# Nanobody edits against the response regulator MprA

Target, response regulator MprA from Synergistota (possibly a single domain of it): MAKILVVDDAPVVRLLLQNLLRPMEDKGVELLFADDGHEALSVIKKERPTLVFLDIMMAGKSGYDVCETVKKVWGFDDVHIVFLTSRIHPSDRERGSRAGGEGHIAKPFDPEEILAKVREFIPLD

Starting nanobody binder, numbered sequentially along the chain: EVQLVESGGGLVQAGGFLRLSCELRGSTSSFYTMAWFRQAPGKEREFVAGMGLVADYAEFVKGRFTISRDNAKSTVYLQMSSLKPEDTAIYFCARREYRSTNYPPERFDYWGRGTQVTVSS

The predicted pose of the binder on its target:
Amino acid sequence: MAKILVVDDAPVVRLLLQNLLRPMEDKGVELLFADDGHEALSVIKKERPTLVFLDIMMAGKSGYDVCETVKKVWGFDDVHIVFLTSRIHPSDRERGSRAGGEGHIAKPFDPEEILAKVREFIPLD
Amino acid sequence: EVQLVESGGGLVQAGGFLRLSCELRGSTSSFYTMAWFRQAPGKEREFVAGMGLVADYAEFVKGRFTISRDNAKSTVYLQMSSLKPEDTAIYFCARREYRSTNYPPERFDYWGRGTQVTVSS
């Protein structure tokens, strides 16, 4: 069973993504949520989600720090991380790639960009 | 060790009100999902209401039941209104690790002993 983790410190963002991804629950996907990097690392270590939508700008541990821990320190190559950001500058894309991330999606979200990443990493049929 | 203690059940007439309480004891984590389930005699346990991210409800109780949380008292409530005889069941509170909007019973690690709700016609 595939699991998707949404990590964002804004309640409205978590709710928006919950509403957008709700049809995936009907297809057997489990949705998990975290509002900071410490919670995110705890969930990722225990639940090993297939796909993580990860806010970059969080108090404490940044999304880049979380991604580096998961991908470089823990070596969880089967955990796919897509960053959420209010800005997509070329330097941000390079930083995300160095951390081991697998894309960026700008806020506010285009629903199709989110769903496309789900289809890329989670087989739904 | 996490313990869940339910209270507030009882006998009530149809159309009546009850408030169930679930006190959470011994918790060492702030990241969890709480839910209420119910089981009538001879039936399977079924989801009633949950709170991991937002309040969520089974269709058969929407508009009649409200789940809420009082973090200061480490207590989760189920406010039940417009009760019907078919709401008669043992009501259980349950907890799972991490915040989720999915409530399959097998994902819940901690269960209360249950509190009886009986709704007479």
């Amino acid at each position: 069973m595939a699991k998707i983790l949404v990590v964002d410190d804004a309640p409205v963002v978590r709710l928006l993504l919950q509403n957008l991804l709700r049809p995936m629950e009907d297809k057997g996907v489990e949705l998990l949520f975290a509002d900071d990097g410490h919670e995110a690392l705890s969930v990722i270590k225990k639940e090993r989600p297939t796909l993580v939508f990860l806010d970059i700008m969080m108090a404490g541990k940044s999304g880049y720090d979380v991604c580096e821990t998961v991908k470089k320190v823990w070596g969880f190559d089967d955990v796919h991380i897509v960053f959420l950001t209010s800005r997509i500058h070329p330097s941000d894309r390079e930083r995300g790639s160095r951390a081991g991330g697998e894309g960026h999606i700008a806020k506010p979200f285009d629903p199709e960009e989110i769903l496309a990443k789900v289809r890329e990493f989670i087989p739904l049929d | 060790e996490v313990q869940l203690v339910e209270s507030g059940g009882g006998l009530v007439q149809a159309g009546g009100f009850l408030r169930l309480s679930c006190e959470l004891r011994g918790s060492t984590s702030s990241f969890y999902t709480m839910a209420w389930f119910r089981q009538a005699p001879g039936k399977e346990r079924e989801f009633v209401a949950g709170m991991g991210l937002v309040a969520d409800y089974a269709e058969f109780v929407k508009g009649r039941f409200t789940i809420s949380r009082d973090n200061a008292k480490s207590t989760v409530y189920l406010q039940m209104s417009s009760l019907k005889p078919e709401d008669t069941a043992i009501y259980f509170c349950a907890r799972r690790e991490y915040r989720s909007t999915n409530y399959p019973p097998e994902r819940f690690d901690y269960w209360g002993r249950g509190t009886q709700v009986t709704v007479s016609s």

All structures and effects on binding described here are computed estimates, and none has been tested experimentally.

Round 1. With p.Phe31Arg, predicted affinity increases greatly. In the binder's CDR1, Phe31 only rests against target Glu39. Arginine keeps that contact and adds a salt bridge to target Asp35, so a long, positive side chain appears to suit this acidic patch. Elsewhere, binder Asp56 pairs with target Arg22, and binder Glu97 with target Lys46. The edit is carried forward.

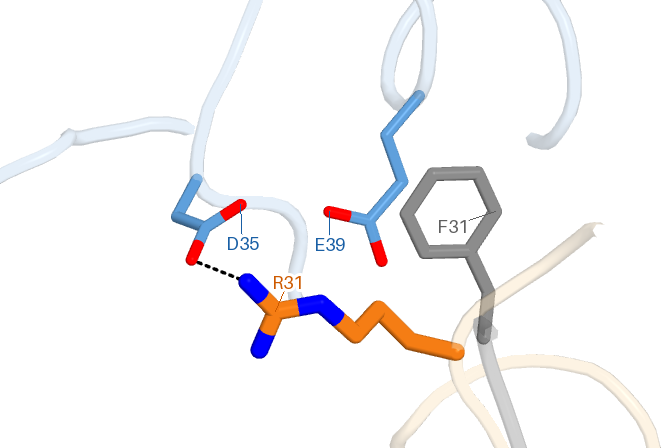
Binder edit p.Phe31Arg beside target Asp35 and Glu39, with the old side chain in gray, the new one in orange and target residues in blue. Each close-up shows one of several predicted models, with close polar atoms joined by dashes; the text goes by what most predictions agree on, which may be fewer bonds.

Round 2. The variant p.Ser30Asp+p.Glu97Asn ranks far below the best design so far and is dropped. Binder position 30 makes no steady contact with either side chain. In CDR3, neutral Asn97 gives up the salt bridge from Glu97 to target Lys46, and binder Tyr98 loses its hydrogen bond to the backbone of target Ser42. These losses may matter, although binder Arg31 and Arg96 gain salt bridges.

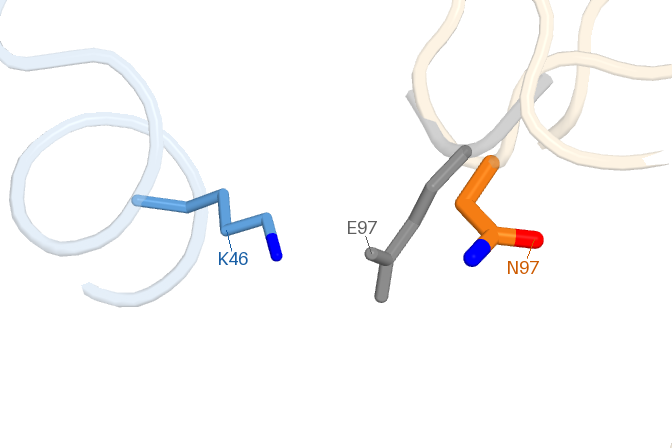
Binder edit p.Glu97Asn, shown with target Lys46.

Round 3. For p.Ser29Leu+p.Ser30Asp+p.Pro105Glu, the predicted effect is roughly neutral. None of these binder positions touches the target steadily before or after. Binder Arg31 gains a salt bridge to target Asp36, while binder Thr101 slips off target Gln18. The edits are not kept.

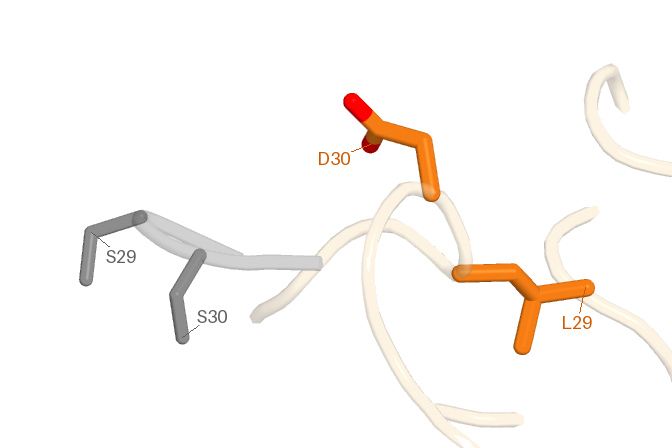
Binder edits p.Ser29Leu+p.Ser30Asp, with the old binder overlaid on the new pose and no target residue near enough to draw.

Round 4. The CDR3 combination p.Arg99Val+p.Asn102Lys+p.Arg107Tyr is computed to be highly unfavorable and is discarded. The variant cannot be placed reliably on the target, so only its former contacts can be read. Binder Arg99 pairs with target Asp35 and Glu39, and binder Arg107 with target Glu30 and Glu47, while binder Asn102 hydrogen-bonds to the backbone of target Val29 and Leu31. Removing both arginines from an acidic surface is plausibly costly, but no edit can be blamed individually.

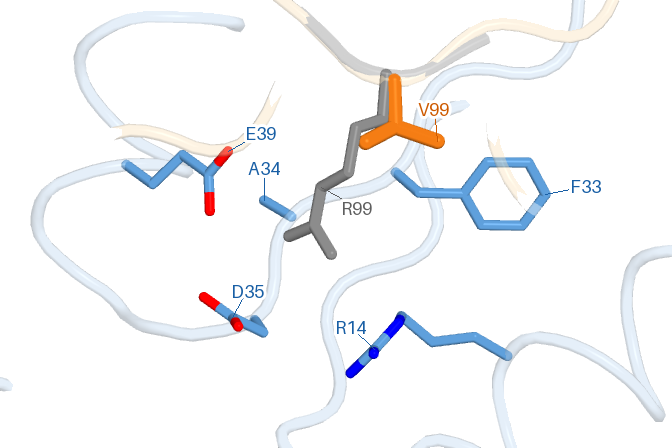
Binder edit p.Arg99Val, shown with target Arg14, Phe33, Ala34, Asp35 and Glu39.

Round 5. With p.Gly52Ala+p.Pro104Gly, the design ranks higher, and both edits are kept. Neither binder position, in CDR2 and CDR3 respectively, has a steady target contact, so any benefit is presumably indirect, perhaps through loop shape. Binder Arg31 gains a salt bridge to target Asp36, binder Arg96 gains one to target Glu47, and binder Arg99 settles against target Phe33. In exchange, binder Tyr98 and Ser100 lose hydrogen bonds to the target backbone.

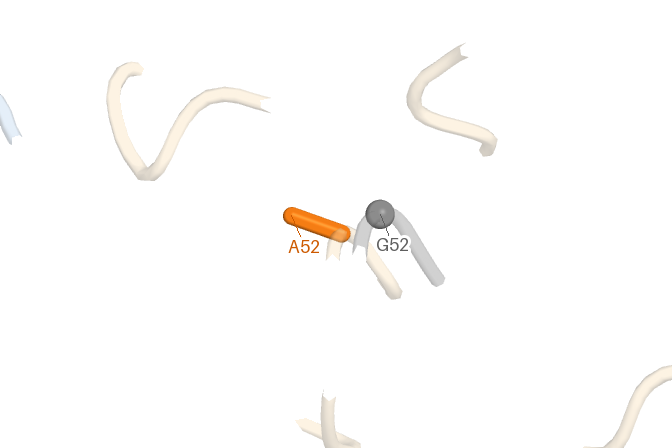
Binder edit p.Gly52Ala, with no target residue near enough to draw.

Round 6. Predicted affinity decreases sharply with p.Leu53Ala+p.Arg96Phe, and the pair is dropped. Binder Leu53 lies against target Arg14, Leu15, Gln18 and Phe33, whereas Ala53 makes only a backbone hydrogen bond to Gln18. Binder Arg96 pairs with target Glu30 and Glu47, whereas Phe96 lies against target Val12 and Leu16 in a different binding pose. Losing both a hydrophobic contact and a charge probably undermines the earlier arrangement.

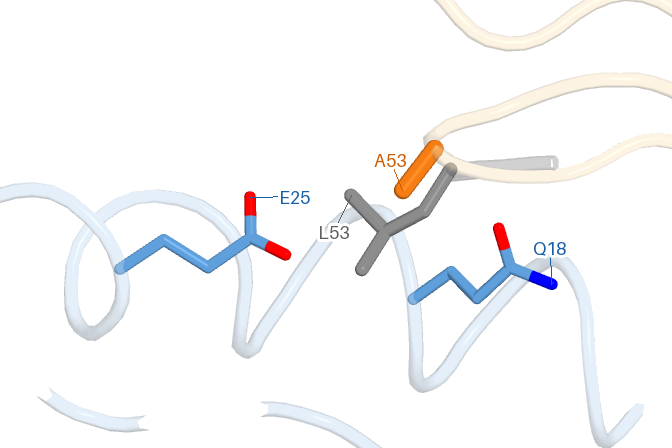
Binder edit p.Leu53Ala with target Gln18 and Glu25, the old binder overlaid on the new pose.

Round 7. The variant p.Arg31Asp+p.Glu97Asp ranks much worse and is not kept. Binder Arg31 forms salt bridges with target Asp35, Asp36 and Glu39, and aspartate replaces them with a negative charge close to Glu39. Binder Glu97 by now only grazes target Lys46, and the shorter Asp97 has no steady contact. The charge reversal is the likelier cause, though it is not tested alone.

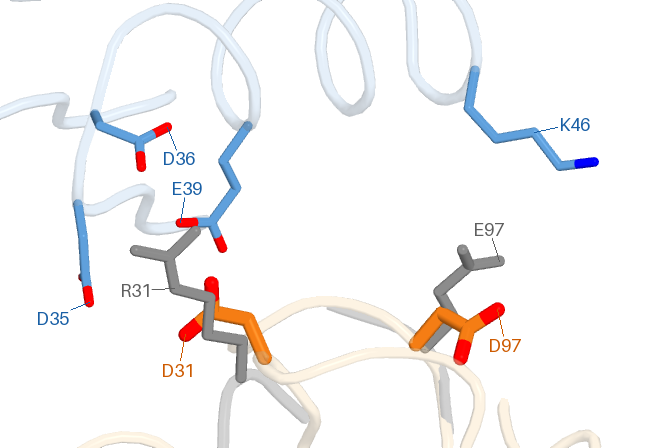
Binder edits p.Arg31Asp+p.Glu97Asp, shown with target Asp35, Asp36, Glu39 and Lys46.

Round 8. The predicted effect of p.Arg31Ala+p.Tyr98Met+p.Ser100Pro is strongly negative, and the edits are discarded. No dependable pose emerges. Alanine cannot supply the salt bridges of binder Arg31, and methionine lacks the ring and hydroxyl of binder Tyr98, which lies along target Ser42, Val43 and Lys46 and hydrogen-bonds to Ser42. Proline removes the hydroxyl that binder Ser100 offers target Glu30 and may also constrain CDR3. Any of these could contribute.

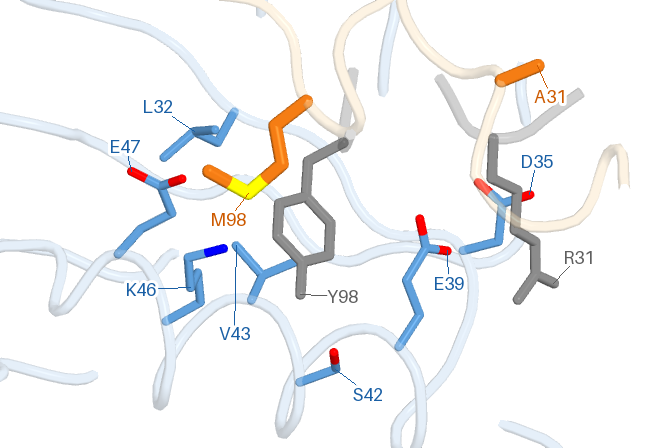
Binder edits p.Tyr98Met+p.Arg31Ala, with the variant overlaid on the earlier pose among target Leu32, Asp35, Glu39, Ser42, Val43, Lys46 and Glu47.

Round 9. With p.Ser100Phe+p.Arg107His, the design ranks far lower, so neither edit is retained. Binder Phe100 lies against target Glu30, Leu32 and Glu47 but cannot make the serine's hydrogen bond to Glu30. Binder His107 only brushes Glu30 and lacks the arginine's salt bridge to Glu47. Binder Asp56 and Arg96 also lose salt bridges, to target Arg22 and Glu47 respectively. The added nonpolar bulk seems a poor exchange for these polar contacts.

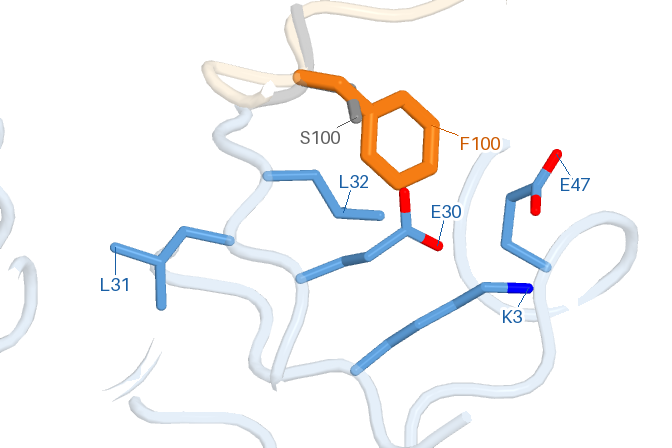
Binder edit p.Ser100Phe, shown with target Lys3, Glu30, Leu31, Leu32 and Glu47.

Round 10. The combination p.Arg31Tyr+p.Asp56Gln+p.Arg99Glu brings a large decrease in predicted affinity and is dropped. Its placement on the target is uncertain. The edits remove both binder arginines that pair with target Asp35 and Glu39, make one of those positions acidic, and neutralize the binder's partner for target Arg22. Lost charge complementarity is a reasonable explanation, although the separate effects are unknown.

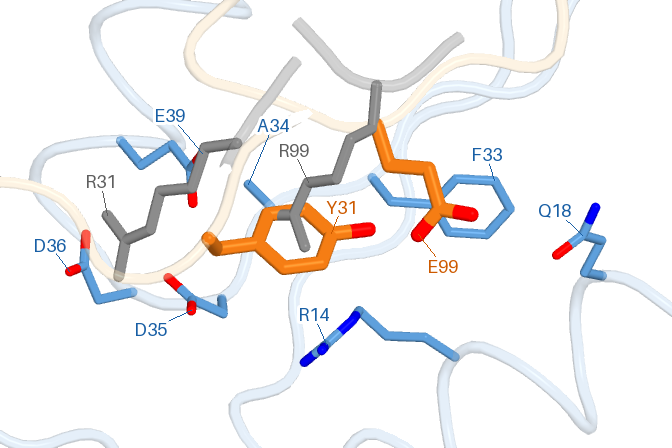
Binder edits p.Arg99Glu+p.Arg31Tyr, shown with target Arg14, Gln18, Phe33, Ala34, Asp35, Asp36 and Glu39.

Round 11. The pair p.Arg31Phe+p.Arg107Lys is computed to be very unfavorable and is not kept. Restored to binder position 31, phenylalanine again rests on target Glu39 without salt bridges, consistent with round 1. Binder Lys107 keeps the positive charge but loses the pairing with target Glu47 and scarcely reaches target Glu30. Because the reversion might explain the result by itself, the cost of lysine remains unclear.

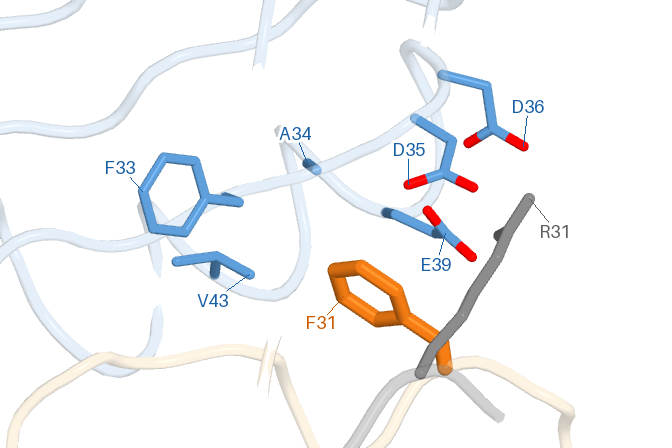
Binder edit p.Arg31Phe, shown with target Phe33, Ala34, Asp35, Asp36, Glu39 and Val43.

Round 12. On its own, p.Ser30Asp leaves the ranking essentially unchanged and is not carried forward. Neither side chain at this binder position contacts the target steadily. This tolerance suggests that p.Glu97Asn drives the decline in round 2, although the background design differs.

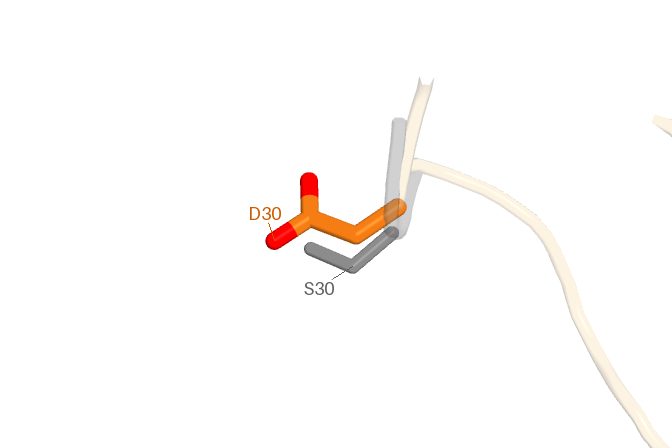
Binder edit p.Ser30Asp, with no target residue near enough to draw.

Round 13. For p.Ser29Leu+p.Ser30Asp+p.Gly104Ser, the predicted effect is positive, and all three edits are kept. None of these binder positions has a steady target contact before or after, so the contacts do not explain the gain. The two CDR1 edits also appear in the neutral variant of round 3, which hints at a role for Ser104 without isolating it.

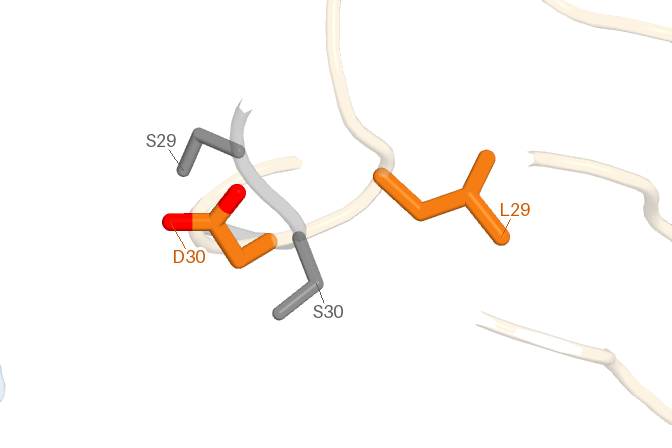
Binder edits p.Ser29Leu+p.Ser30Asp, shown with the old binder overlaid on the new pose and no target residue within drawing range.

Round 14. The variant p.Leu53His+p.Ala55Gly+p.Ser100Ala ranks far worse than the best design so far and is discarded. Binder His53 still touches target Arg14, Leu15 and Phe33 and adds a hydrogen bond to the backbone of target Pro11, but it leaves target Gln18. Binder Ala100 stays against target Leu32 but loses the hydrogen bond to target Glu30. Binder position 55 has no steady contact either way. A more polar residue on a partly hydrophobic patch, the missing hydroxyl or a looser CDR2 could each be responsible.

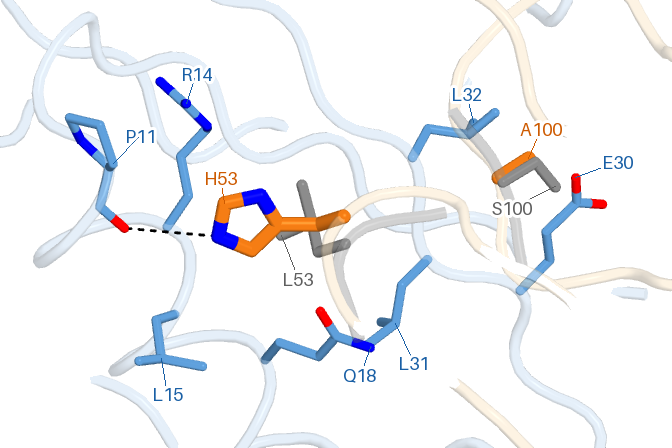
Binder edits p.Leu53His+p.Ser100Ala, shown with target Pro11, Arg14, Leu15, Gln18, Glu30, Leu31 and Leu32.

Round 15. With p.Tyr98Phe+p.Ser100Arg+p.Arg107Asn, predicted affinity decreases steeply, and the edits are dropped. Binder Phe98 remains against target Val43, Lys46 and Glu47 but loses the hydrogen bond to target Ser42. Binder Arg100 forms salt bridges with target Glu30 and Glu47, though close to the like charge of target Lys3. Meanwhile, binder Asn107 has no steady contact, and binder Arg96 loses its pairing with Glu47. The relocated positive charge apparently does not make up for these losses.

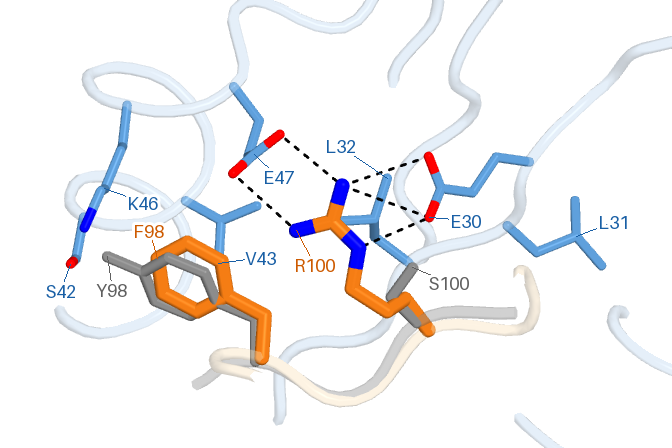
Binder edits p.Tyr98Phe+p.Ser100Arg, shown with target Glu30, Leu31, Leu32, Ser42, Val43, Lys46 and Glu47.

The best design overall comes from round 13 and differs from the start by p.Ser29Leu+p.Ser30Asp+p.Phe31Arg+p.Gly52Ala+p.Pro104Ser. It ranks far above the starting nanobody, and its interface is modeled with confidence.

Final sequence: EVQLVESGGGLVQAGGFLRLSCELRGSTLDRYTMAWFRQAPGKEREFVAGMALVADYAEFVKGRFTISRDNAKSTVYLQMSSLKPEDTAIYFCARREYRSTNYSPERFDYWGRGTQVTVSS

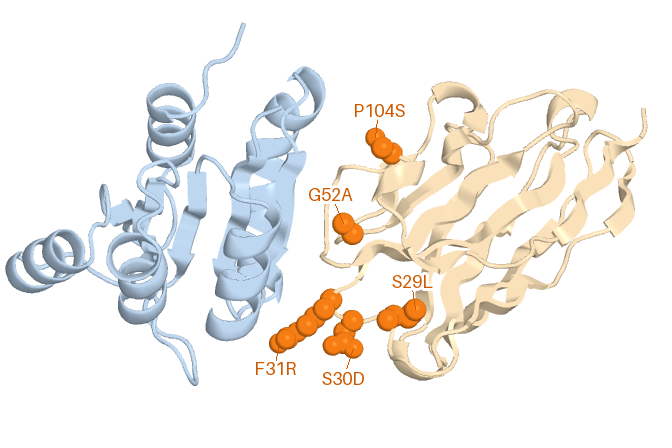
The whole final complex, with the target in pale blue, the binder in pale orange and side chains that differ from the start as orange spheres.

Against this target, the predictions favor arginines facing two acidic patches. Binder Arg31 and Arg99 serve target Asp35, Asp36 and Glu39, while binder Arg96 and Arg107 serve target Glu30 and Glu47. Arg31 has the firmest support, since it is tested alone. The remaining preferences are inferred from contacts and combined edits.

On the binder, the predictions also favor hydrophobic Leu53 against target Leu15 and Phe33, acidic Asp56 opposite target Arg22, and Tyr98, with both ring and hydroxyl, along the target helix bearing Ser42. Small polar side chains at binder positions 100 to 102 suit hydrogen bonding with target Glu30 and the Leu31 backbone, and glutamate appears worth retaining at binder position 97. Binder positions 29, 30, 52 and 104 lack steady target contacts and offer room for variation. The predictions argue against removing or reversing the arginine charges, replacing Leu53 with a small or polar residue, and giving up the hydroxyls of Tyr98 and Ser100.